Researcher: The target is the formate dehydrogenase accessory sulfurtransferase FdhD from Thermus scotoductus: MAGGRRGGGRGPTRGIHGAALFDLSGQLLYLNEDIGRHNAVDRLAGYMLLEGVRPPVLLAVTGRVSQEMAAKAIGTGAVLLASRTGATAPAVSLAQRYGLALAAYVRPTGYRLYAPGGMPVPEGVLRP

The starting nanobody, numbered sequentially along its chain, is: QVQLVESGGGSVQAGGSLRLSCAASGYTVSDRIMGWFRQAPGKEREGVAALYGLIGFAYYADSVKGRFTVSLDNAKNTVYLQMNSLKPEDTALYYCAAPRSREVIGPWERAMDYWGQGTQVTVSA

Co-folded model of the target and the binder:
């Protein structure tokens, strides 16, 4: 295991996942960590409910985007789901069908866009 | 004891570049929100850029978009601010900052608990 959090290209911290909720301007609303990647996202939805945050929103996650994760993002009213890691083919298909922008392998220096979404991602949210 | 130490400031002519470093001790910067701020004489301190290390996201103030880039070196536990195409308006004392909590609610600019001493950047016309 790499020091502090290891070299060898930073992957997610083993056993720790994160999720973040942003408004359309790219301002952070809530960021949390959880051992379970789905629970980290469920806590964003809980935050939205408790604080009255209404879509559209932007979501970012550390974990692989499965079809279930993409469906969850769609259910929150997200217009973008961005992940540090990859996405499965079923997740990409679902994102395309429902107009969810899906970006993967997100780094401060770039990302891969797997689905463009139904609306342009606001400038300044992701930097190629 | 958490310490954040900025370095790399200096004087440069407009159009030039500088790279600021924020070396941390007692605080692991990977997977954390790390912020860069600046304060010009007579002005309020303002957020310039943030690195959301956990999710790989970066935020930039409109005034620096396209010119500044944040990055991280995990092995050195150091965050960088690459500043290109510098303008006299960028003259300020630059600080790095970090939150105490791993859970952050609201704007990153208001979540900062640990601060460095700052490094001066002076851009002449």
């Amino acid at each position: 295991m790499a020091g502090g959090r290891r070299g060898g290209g930073r992957g997610p911290t083993r056993g720790i996942h994160g999720a973040a909720l942003f408004d359309l301007s790219g301002q952070l609303l809530y960021l949390n960590e959880d051992i379970g990647r789905h629970n980290a996202v469920d806590r964003l939805a809980g935050y939205m409910l408790l604080e009255g945050v209404r879509p559209p929103v932007l979501l970012a996650v550390t974990g692989r985007v499965s079809q279930e994760m993409a469906a969850k993002a769609i259910g929150t009213g997200a217009v973008l789901l961005a992940s540090r890691t990859g996405a499965t083919a079923p997740a990409v298909s679902l994102a395309q069908r429902y107009g969810l922008a899906l970006a993967a392998y997100v780094r401060p220096t770039g990302y891969r866009l797997y689905a463009p979404g139904g609306m342009p991602v606001p400038e300044g949210v992701l930097r190629p | 004891q958490v310490q954040l130490v900025e370095s790399g400031g200096g004087s440069v002519q407009a159009g030039g570049s500088l790279r600021l470093s924020c070396a941390a001790s007692g605080y692991t910067v990977s997977d954390r929100i790390m912020g860069w701020f600046r304060q010009a004489p007579g002005k309020e301190r303002e957020g310039v850029a943030a690195l959301y290390g956990l999710i790989g996201f970066a935020y930039y103030a409109d005034s620096v978009k396209g010119r500044f880039t944040v990055s991280l070196d995990n092995a050195k536990n150091t965050v960088y601010l690459q500043m290109n195409s510098l303008k006299p308006e960028d003259t300020a004392l630059y600080y790095c900052a970090a939150p105490r909590s791993r859970e952050v609610i609201g704007p990153w600019e208001r979540a900062m608990d640990y601060w460095g001493q700052g490094t001066q950047v002076t851009v002449s016309a």

Modeller: Every structure and binding effect here is inferred by computation rather than observed.

Researcher: The first candidate is D31Y in CDR1, where the aspartate hydrogen-bonds to the target's T13. Is it predicted to hurt or help binding?

Modeller: Neither, so the starting sequence remains the working design. The tyrosine lies against the target's P12 and T13 and hydrogen-bonds to the P12 backbone. It seems to trade one modest contact for another.

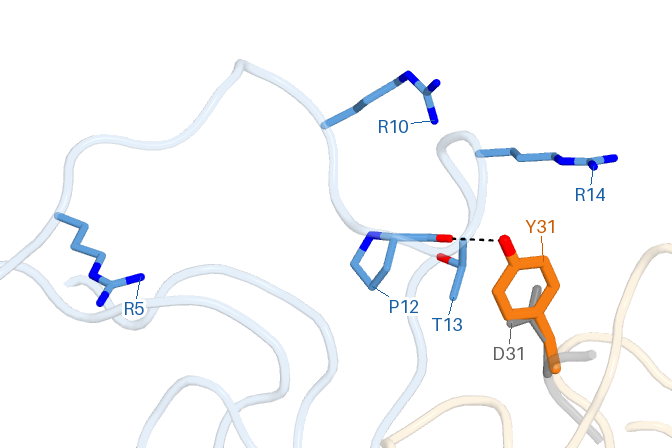
D31Y near the target's P12 and T13, with the old side chain gray, the new one orange and target residues blue. These views use one predicted model apiece and draw its polar contacts as dashes; a bond that most other predictions lack is treated as absent in the text.

Researcher: In CDR2, L54 rests against the target's G18, E33 and T62, with a backbone hydrogen bond to R84. Is L54H expected to increase affinity?

Modeller: No, a decrease is expected. Histidine keeps the target's T62 and R84 and reaches L31, but leaves G18 and E33, while the binder's G53 loses its own bond to R84. A flat, polar ring probably fits here less well than leucine.

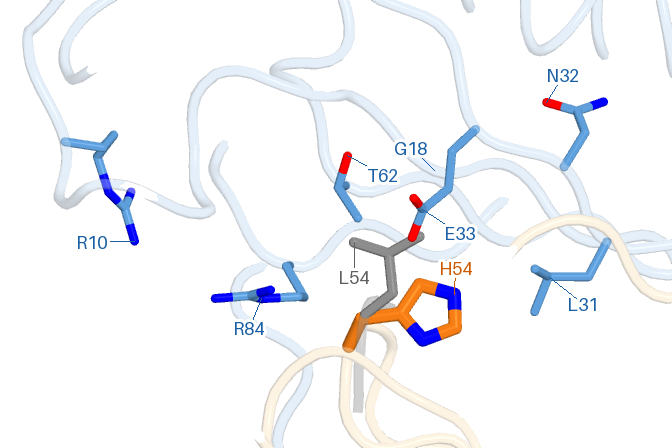
L54H with the target's G18, L31, E33, T62 and R84.

Researcher: I33 in CDR1 touches the target's L31. Any binding benefit from I33K?

Modeller: None. It's predicted to be a severe liability. No reliable binding arrangement emerges, so there are no new contacts to interpret. A plausible cause is the cost of putting a charge against a hydrophobic leucine.

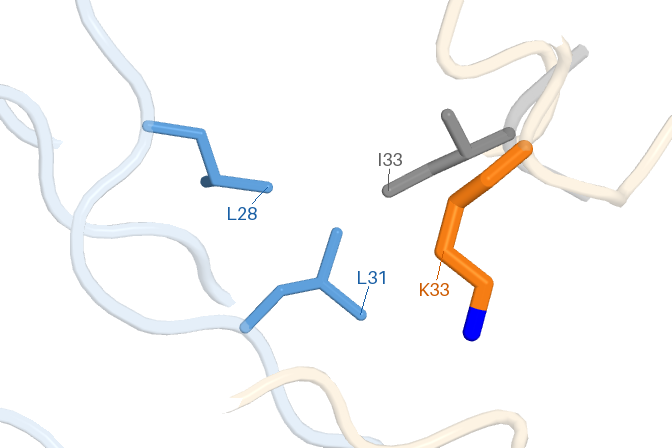
I33K beside the target's L28 and L31.

Researcher: P107 in CDR3 only grazes the target's Q27 and L28. Does P107M hurt or help?

Modeller: It's predicted to hurt, even though methionine settles against the target's Q27. Proline restricts the backbone, and that may be worth more to this loop than the added contact.

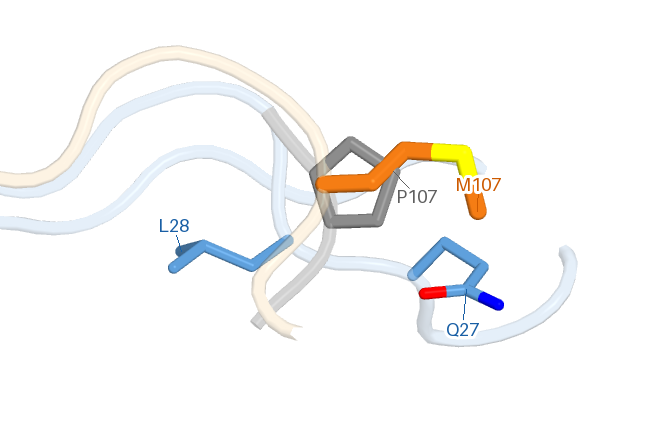
P107M next to the target's Q27 and L28.

Researcher: R102 in CDR3 lies against the target's E33 and forms a salt bridge with it. Should R102N raise affinity?

Modeller: No, the prediction is lower affinity. Asparagine still touches E33 and hydrogen-bonds to it, but a neutral amide presumably can't replace the attraction between opposite charges.

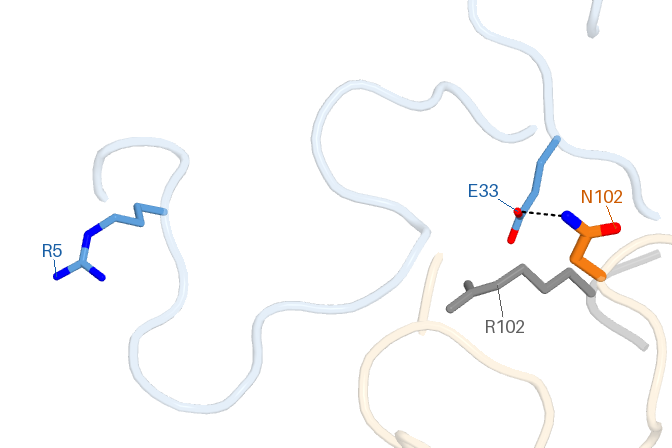
R102N with the target's R5 and E33.

Researcher: W108 in CDR3 has no consistent contact with the target. Is anything gained from W108D?

Modeller: No, it's a predicted liability. Aspartate makes no lasting contact either, so direct interactions don't explain the result. The binder's V104 does lose the target's L28, which P107 picks up, so the tryptophan may help shape the loop.

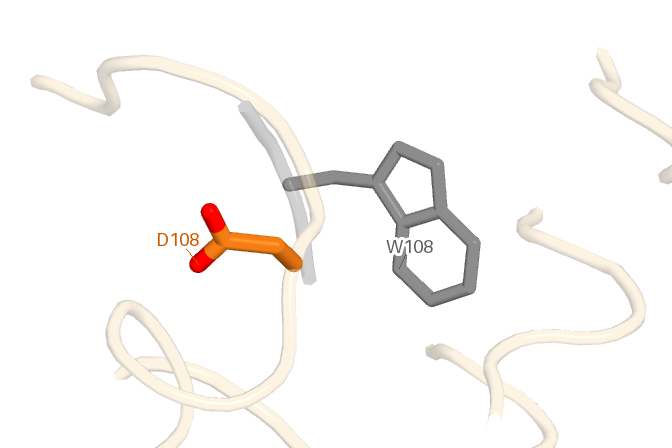
W108D, with the old binder overlaid on the new pose and no target residue near enough to draw.

Researcher: I105 in CDR3 sits against the target's Y30 and Y47. Say whether I105F hurts or helps.

Modeller: It helps in the predictions, and joins the working design. Phenylalanine meets the same tyrosines, one on a strand and the other on a helix. Its broad ring probably covers that aromatic surface better than a branched side chain does.

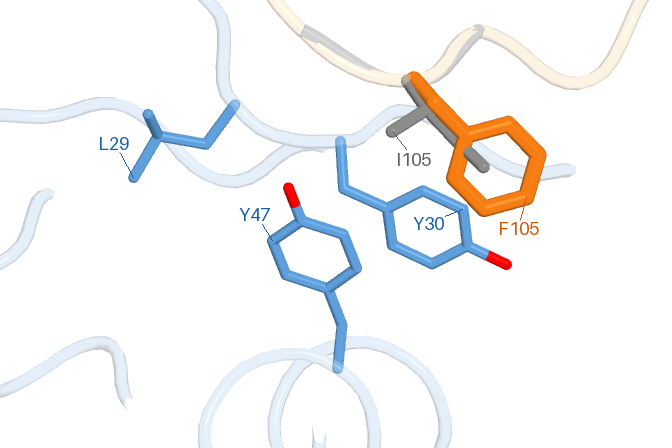
I105F with the target's L29, Y30 and Y47.

Researcher: Y52 in CDR2 contacts the target's F22 and L28. Would you expect higher affinity from Y52F?

Modeller: Yes, an increase is expected, and the mutation is carried forward. The ring keeps both partners, and removing the hydroxyl likely spares a polar group from a greasy site. In CDR3, W108 now touches the target's L28, and both its backbone and E109 hydrogen-bond to the target's Q27.

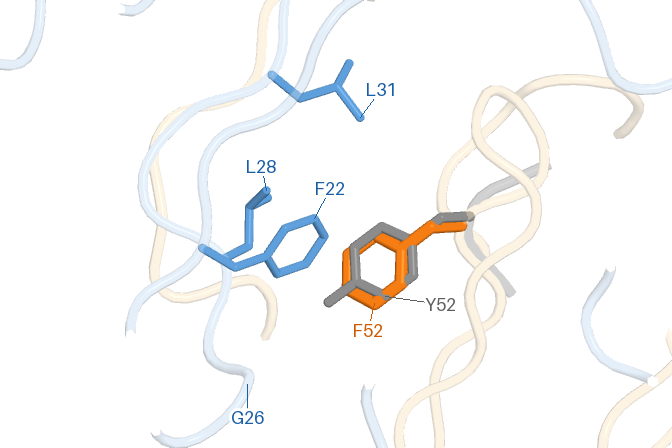
Y52F among the target's F22, G26, L28 and L31.

Researcher: G106 in CDR3 makes a backbone-to-backbone hydrogen bond with the target's L29. Any benefit from G106W?

Modeller: None, and the computed penalty is large. The bond survives and tryptophan presses against the target's Q27 and L29, but the binder's P107 and W108 lose their hold on Q27. The loop may need glycine's small size or backbone freedom to lie along this strand.

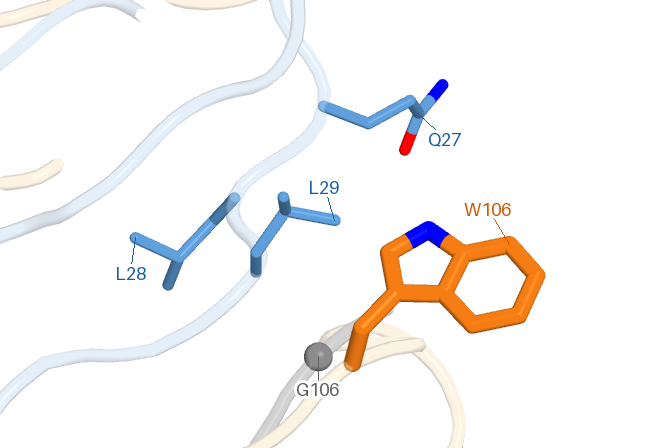
G106W alongside the target's Q27, L28 and L29.

Researcher: Next is I55V+A58T in CDR2. I55 sits on the target's A20, F22 and A60, while A58 just brushes its P108, G124 and V125. Does the pair hurt or help?

Modeller: It's predicted to help, and both mutations enter the working design. Valine keeps isoleucine's partners. T58 hydrogen-bonds to the backbone of the target's G124 and V125, and also pairs with V125 main chain to main chain. The binder's F57 gains the target's L58, and its Y59 and Y60 reach Q27 and G124, respectively. Anchoring the target's C-terminal loop is a plausible explanation, but neither mutation appears alone, so the credit can't be divided.

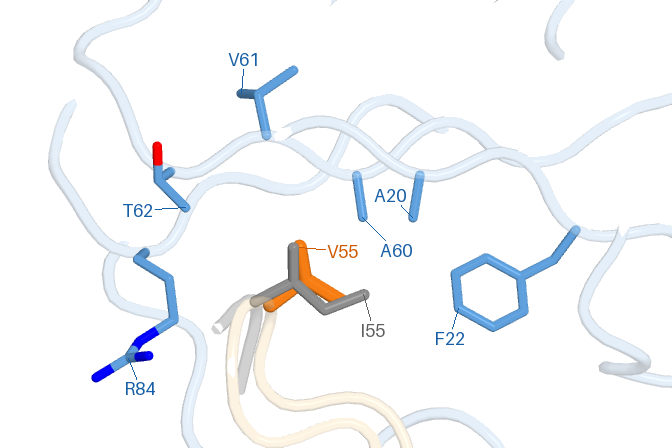
I55V with the target's A20, F22 and A60.

Researcher: V104 in CDR3 touches the target's L28 and pairs with the backbone of its L31. Is V104Y expected to improve affinity?

Modeller: No, a steep drop is expected. The backbone bond remains, but tyrosine lies against the target's L31 instead of L28, and the binder's L54 loses L31. The ring seems to crowd a hydrophobic cluster shared by CDR2 and CDR3, and new polar contacts to the target's E33 don't compensate.

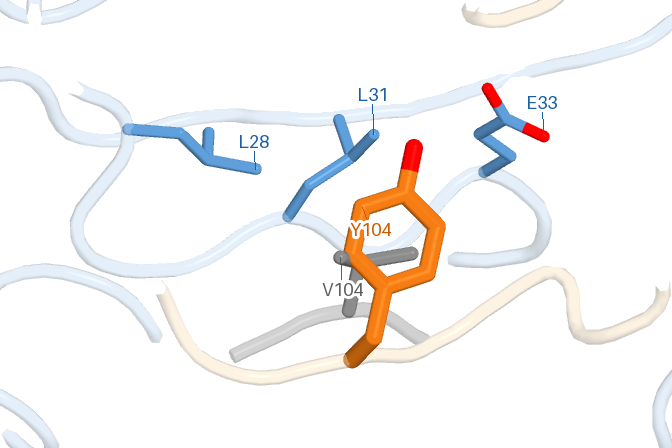
V104Y near the target's L28, L31 and E33.

Researcher: In CDR2, G56 skims the target's R84, V106 to P108, V125 and L126. F57 nestles among the target's F22, L58, A60, A82, V106, V125 and L126. Any gain from G56I+F57Y?

Modeller: None, the pair is a predicted liability. I56 contacts the target's R84 and V106 to P108. Y57 keeps F22 and V125 but leaves the rest of the pocket for G124 and G26, hydrogen-bonding to the G26 backbone. The binder's G53 and T58 also lose bonds to the target's R84 and G124, respectively. Either bulk at 56 or a hydroxyl at 57 could be pulling the ring out.

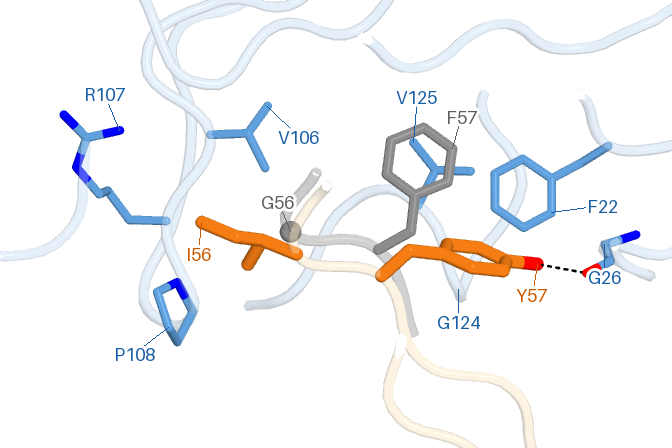
G56I+F57Y with the target's F22, G26, V106, R107, P108 and V125.

Researcher: Now D31Y+L54Y, spanning CDR1 and CDR2. In the working design, D31 hardly reaches the target's E33, while L54 contacts its G18, L31, E33 and T62 and bonds to R84 through the backbone. Hurt or help?

Modeller: It's predicted to hurt badly. Y31 remains marginal, and Y54 keeps only the target's E33 and T62. Since D31Y was neutral earlier and L54H was unfavorable, I suspect another poorly fitting ring at 54, although this candidate doesn't isolate it.

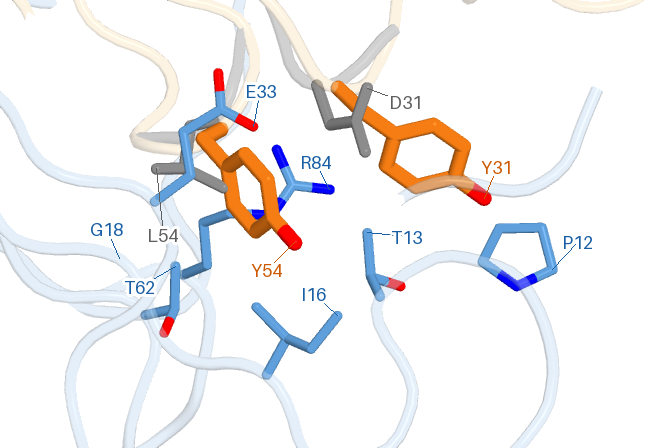
D31Y+L54Y with the target's P12, T13, G18, E33, T62 and R84.

Researcher: E109 in CDR3 hydrogen-bonds to the target's Q27. Is an affinity increase expected from E109S?

Modeller: No, essentially no change is expected, and the working design keeps E109. Serine has no persistent contact with the target. The lost bond was probably worth little, as is common where water can take over.

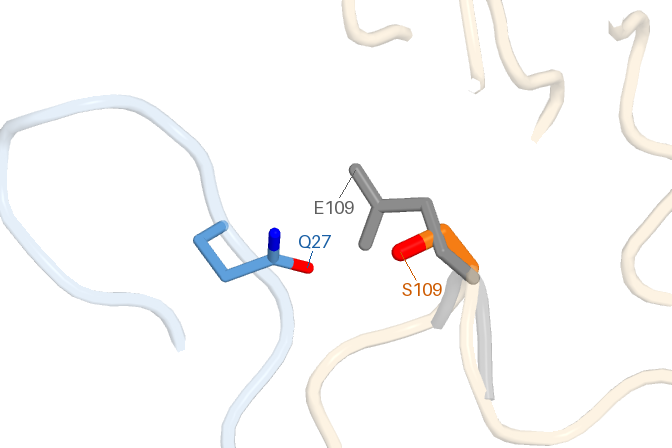
E109S and the target's Q27.

Researcher: Back to G106 and its backbone bond with the target's L29. Any binding benefit from G106I?

Modeller: None, it's a major predicted liability. Isoleucine holds no steady contact, so that bond is gone, and the binder's E103 leaves the target's Y30 for N32 and R43. With two quite different side chains both costly, this position appears to need glycine.

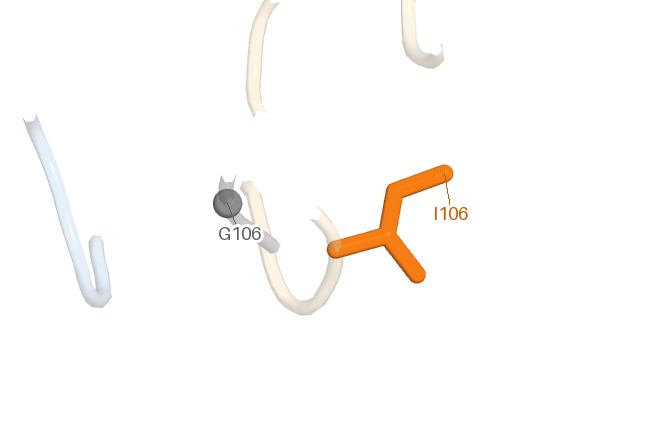
G106I, with the old binder overlaid on the new pose and no target residue within drawing range.

Researcher: F57 in CDR2 occupies the pocket lined by the target's F22, L58, A60, A82, V106, V125 and L126. Say whether F57L hurts or helps.

Modeller: Neither, by the predictions, so F57 stays. Leucine gives up the target's L58 and A82 but holds the rest. The pocket appears to want a nonpolar occupant without requiring an aromatic one.

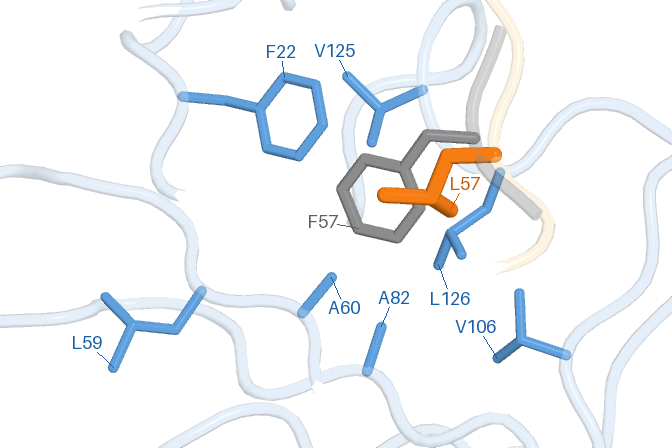
F57L with the target's F22, A60, A82, V106, V125 and L126.

Researcher: V55 in CDR2 rests on the target's A20, F22 and A60. Should V55W increase affinity?

Modeller: No, a large decrease is expected. Tryptophan spreads over the target's G18 to A20, L31 and A60 to T62, and hydrogen-bonds to E33. But the binder shifts, its F52 coming off the target's F22 and L28 and its L51 off P108. A site that accepts isoleucine or valine is probably too tight for tryptophan.

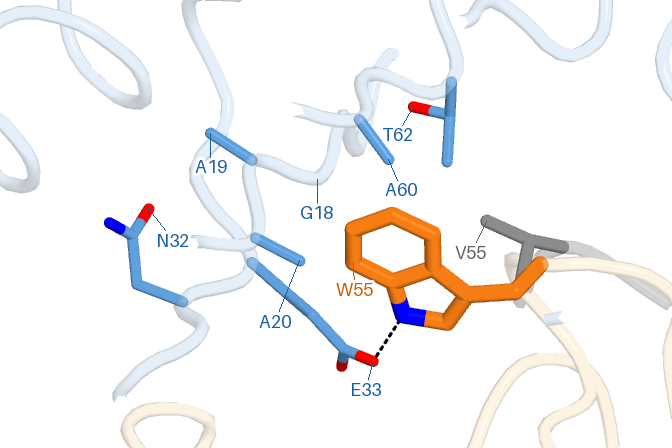
V55W with the target's G18, A20, E33, A60 and T62, the old binder overlaid on the new pose.

Researcher: E103 in CDR3 lies against the target's Y30 and hydrogen-bonds to it. Any benefit from E103S?

Modeller: None, the modelled loss is large. Serine touches and bonds to the target's N32 instead, and the binder's P107 loses Q27. Glutamate likely supplies the reach and the strong hydrogen-bond acceptor that Y30 needs.

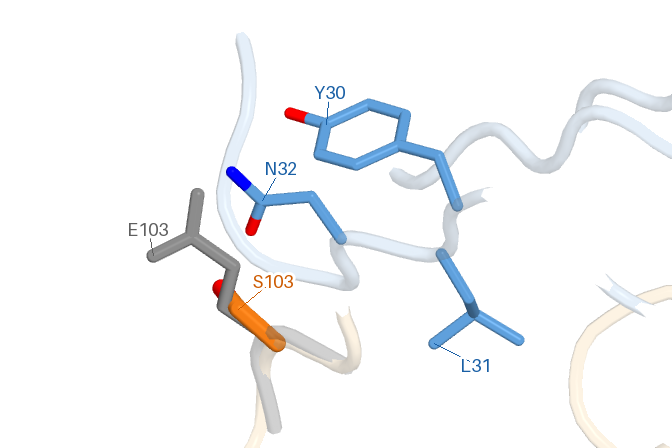
E103S beside the target's Y30, L31 and N32.

Researcher: Which design comes out best overall?

Modeller: The one with Y52F+I55V+A58T+I105F. It is predicted to bind far better than the start, with a confidently modelled interface. Its sequence is: QVQLVESGGGSVQAGGSLRLSCAASGYTVSDRIMGWFRQAPGKEREGVAALFGLVGFTYYADSVKGRFTVSLDNAKNTVYLQMNSLKPEDTALYYCAAPRSREVFGPWERAMDYWGQGTQVTVSA

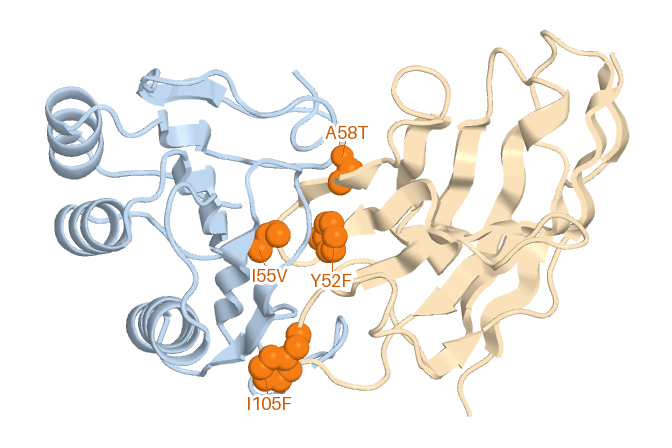
The final complex, with the target pale blue, the binder pale orange and side chains that differ from the start as orange spheres.

Researcher: What does this target want from a binder?

Modeller: The predictions favor nonpolar side chains of the right size on its strands. In the binder's CDR2, that means phenylalanine at 52 against the target's F22 and L28, leucine at 54, a compact branched residue at 55, and phenylalanine or leucine in the pocket at 57. Threonine at 58, favored together with V55, ties into the target's backbone at G124 and V125. In CDR1, isoleucine at 33 covers the target's L31.

In CDR3, they favor keeping V104 and G106, which pair with the target's backbone at L31 and L29, and placing phenylalanine at 105 against its Y30 and Y47. The binder's R102 supplies a charge for the target's E33, and E103 a partner for its Y30. The binder's P107 and W108 are worth keeping, perhaps for loop shape, while positions 31 and 109 look tolerant.

They disfavor lysine at the binder's 33, polar rings at 54, bulk at 55, 104 or 106, and the G56I+F57Y pair. Added contacts tend not to pay off here when they dislodge neighboring residues.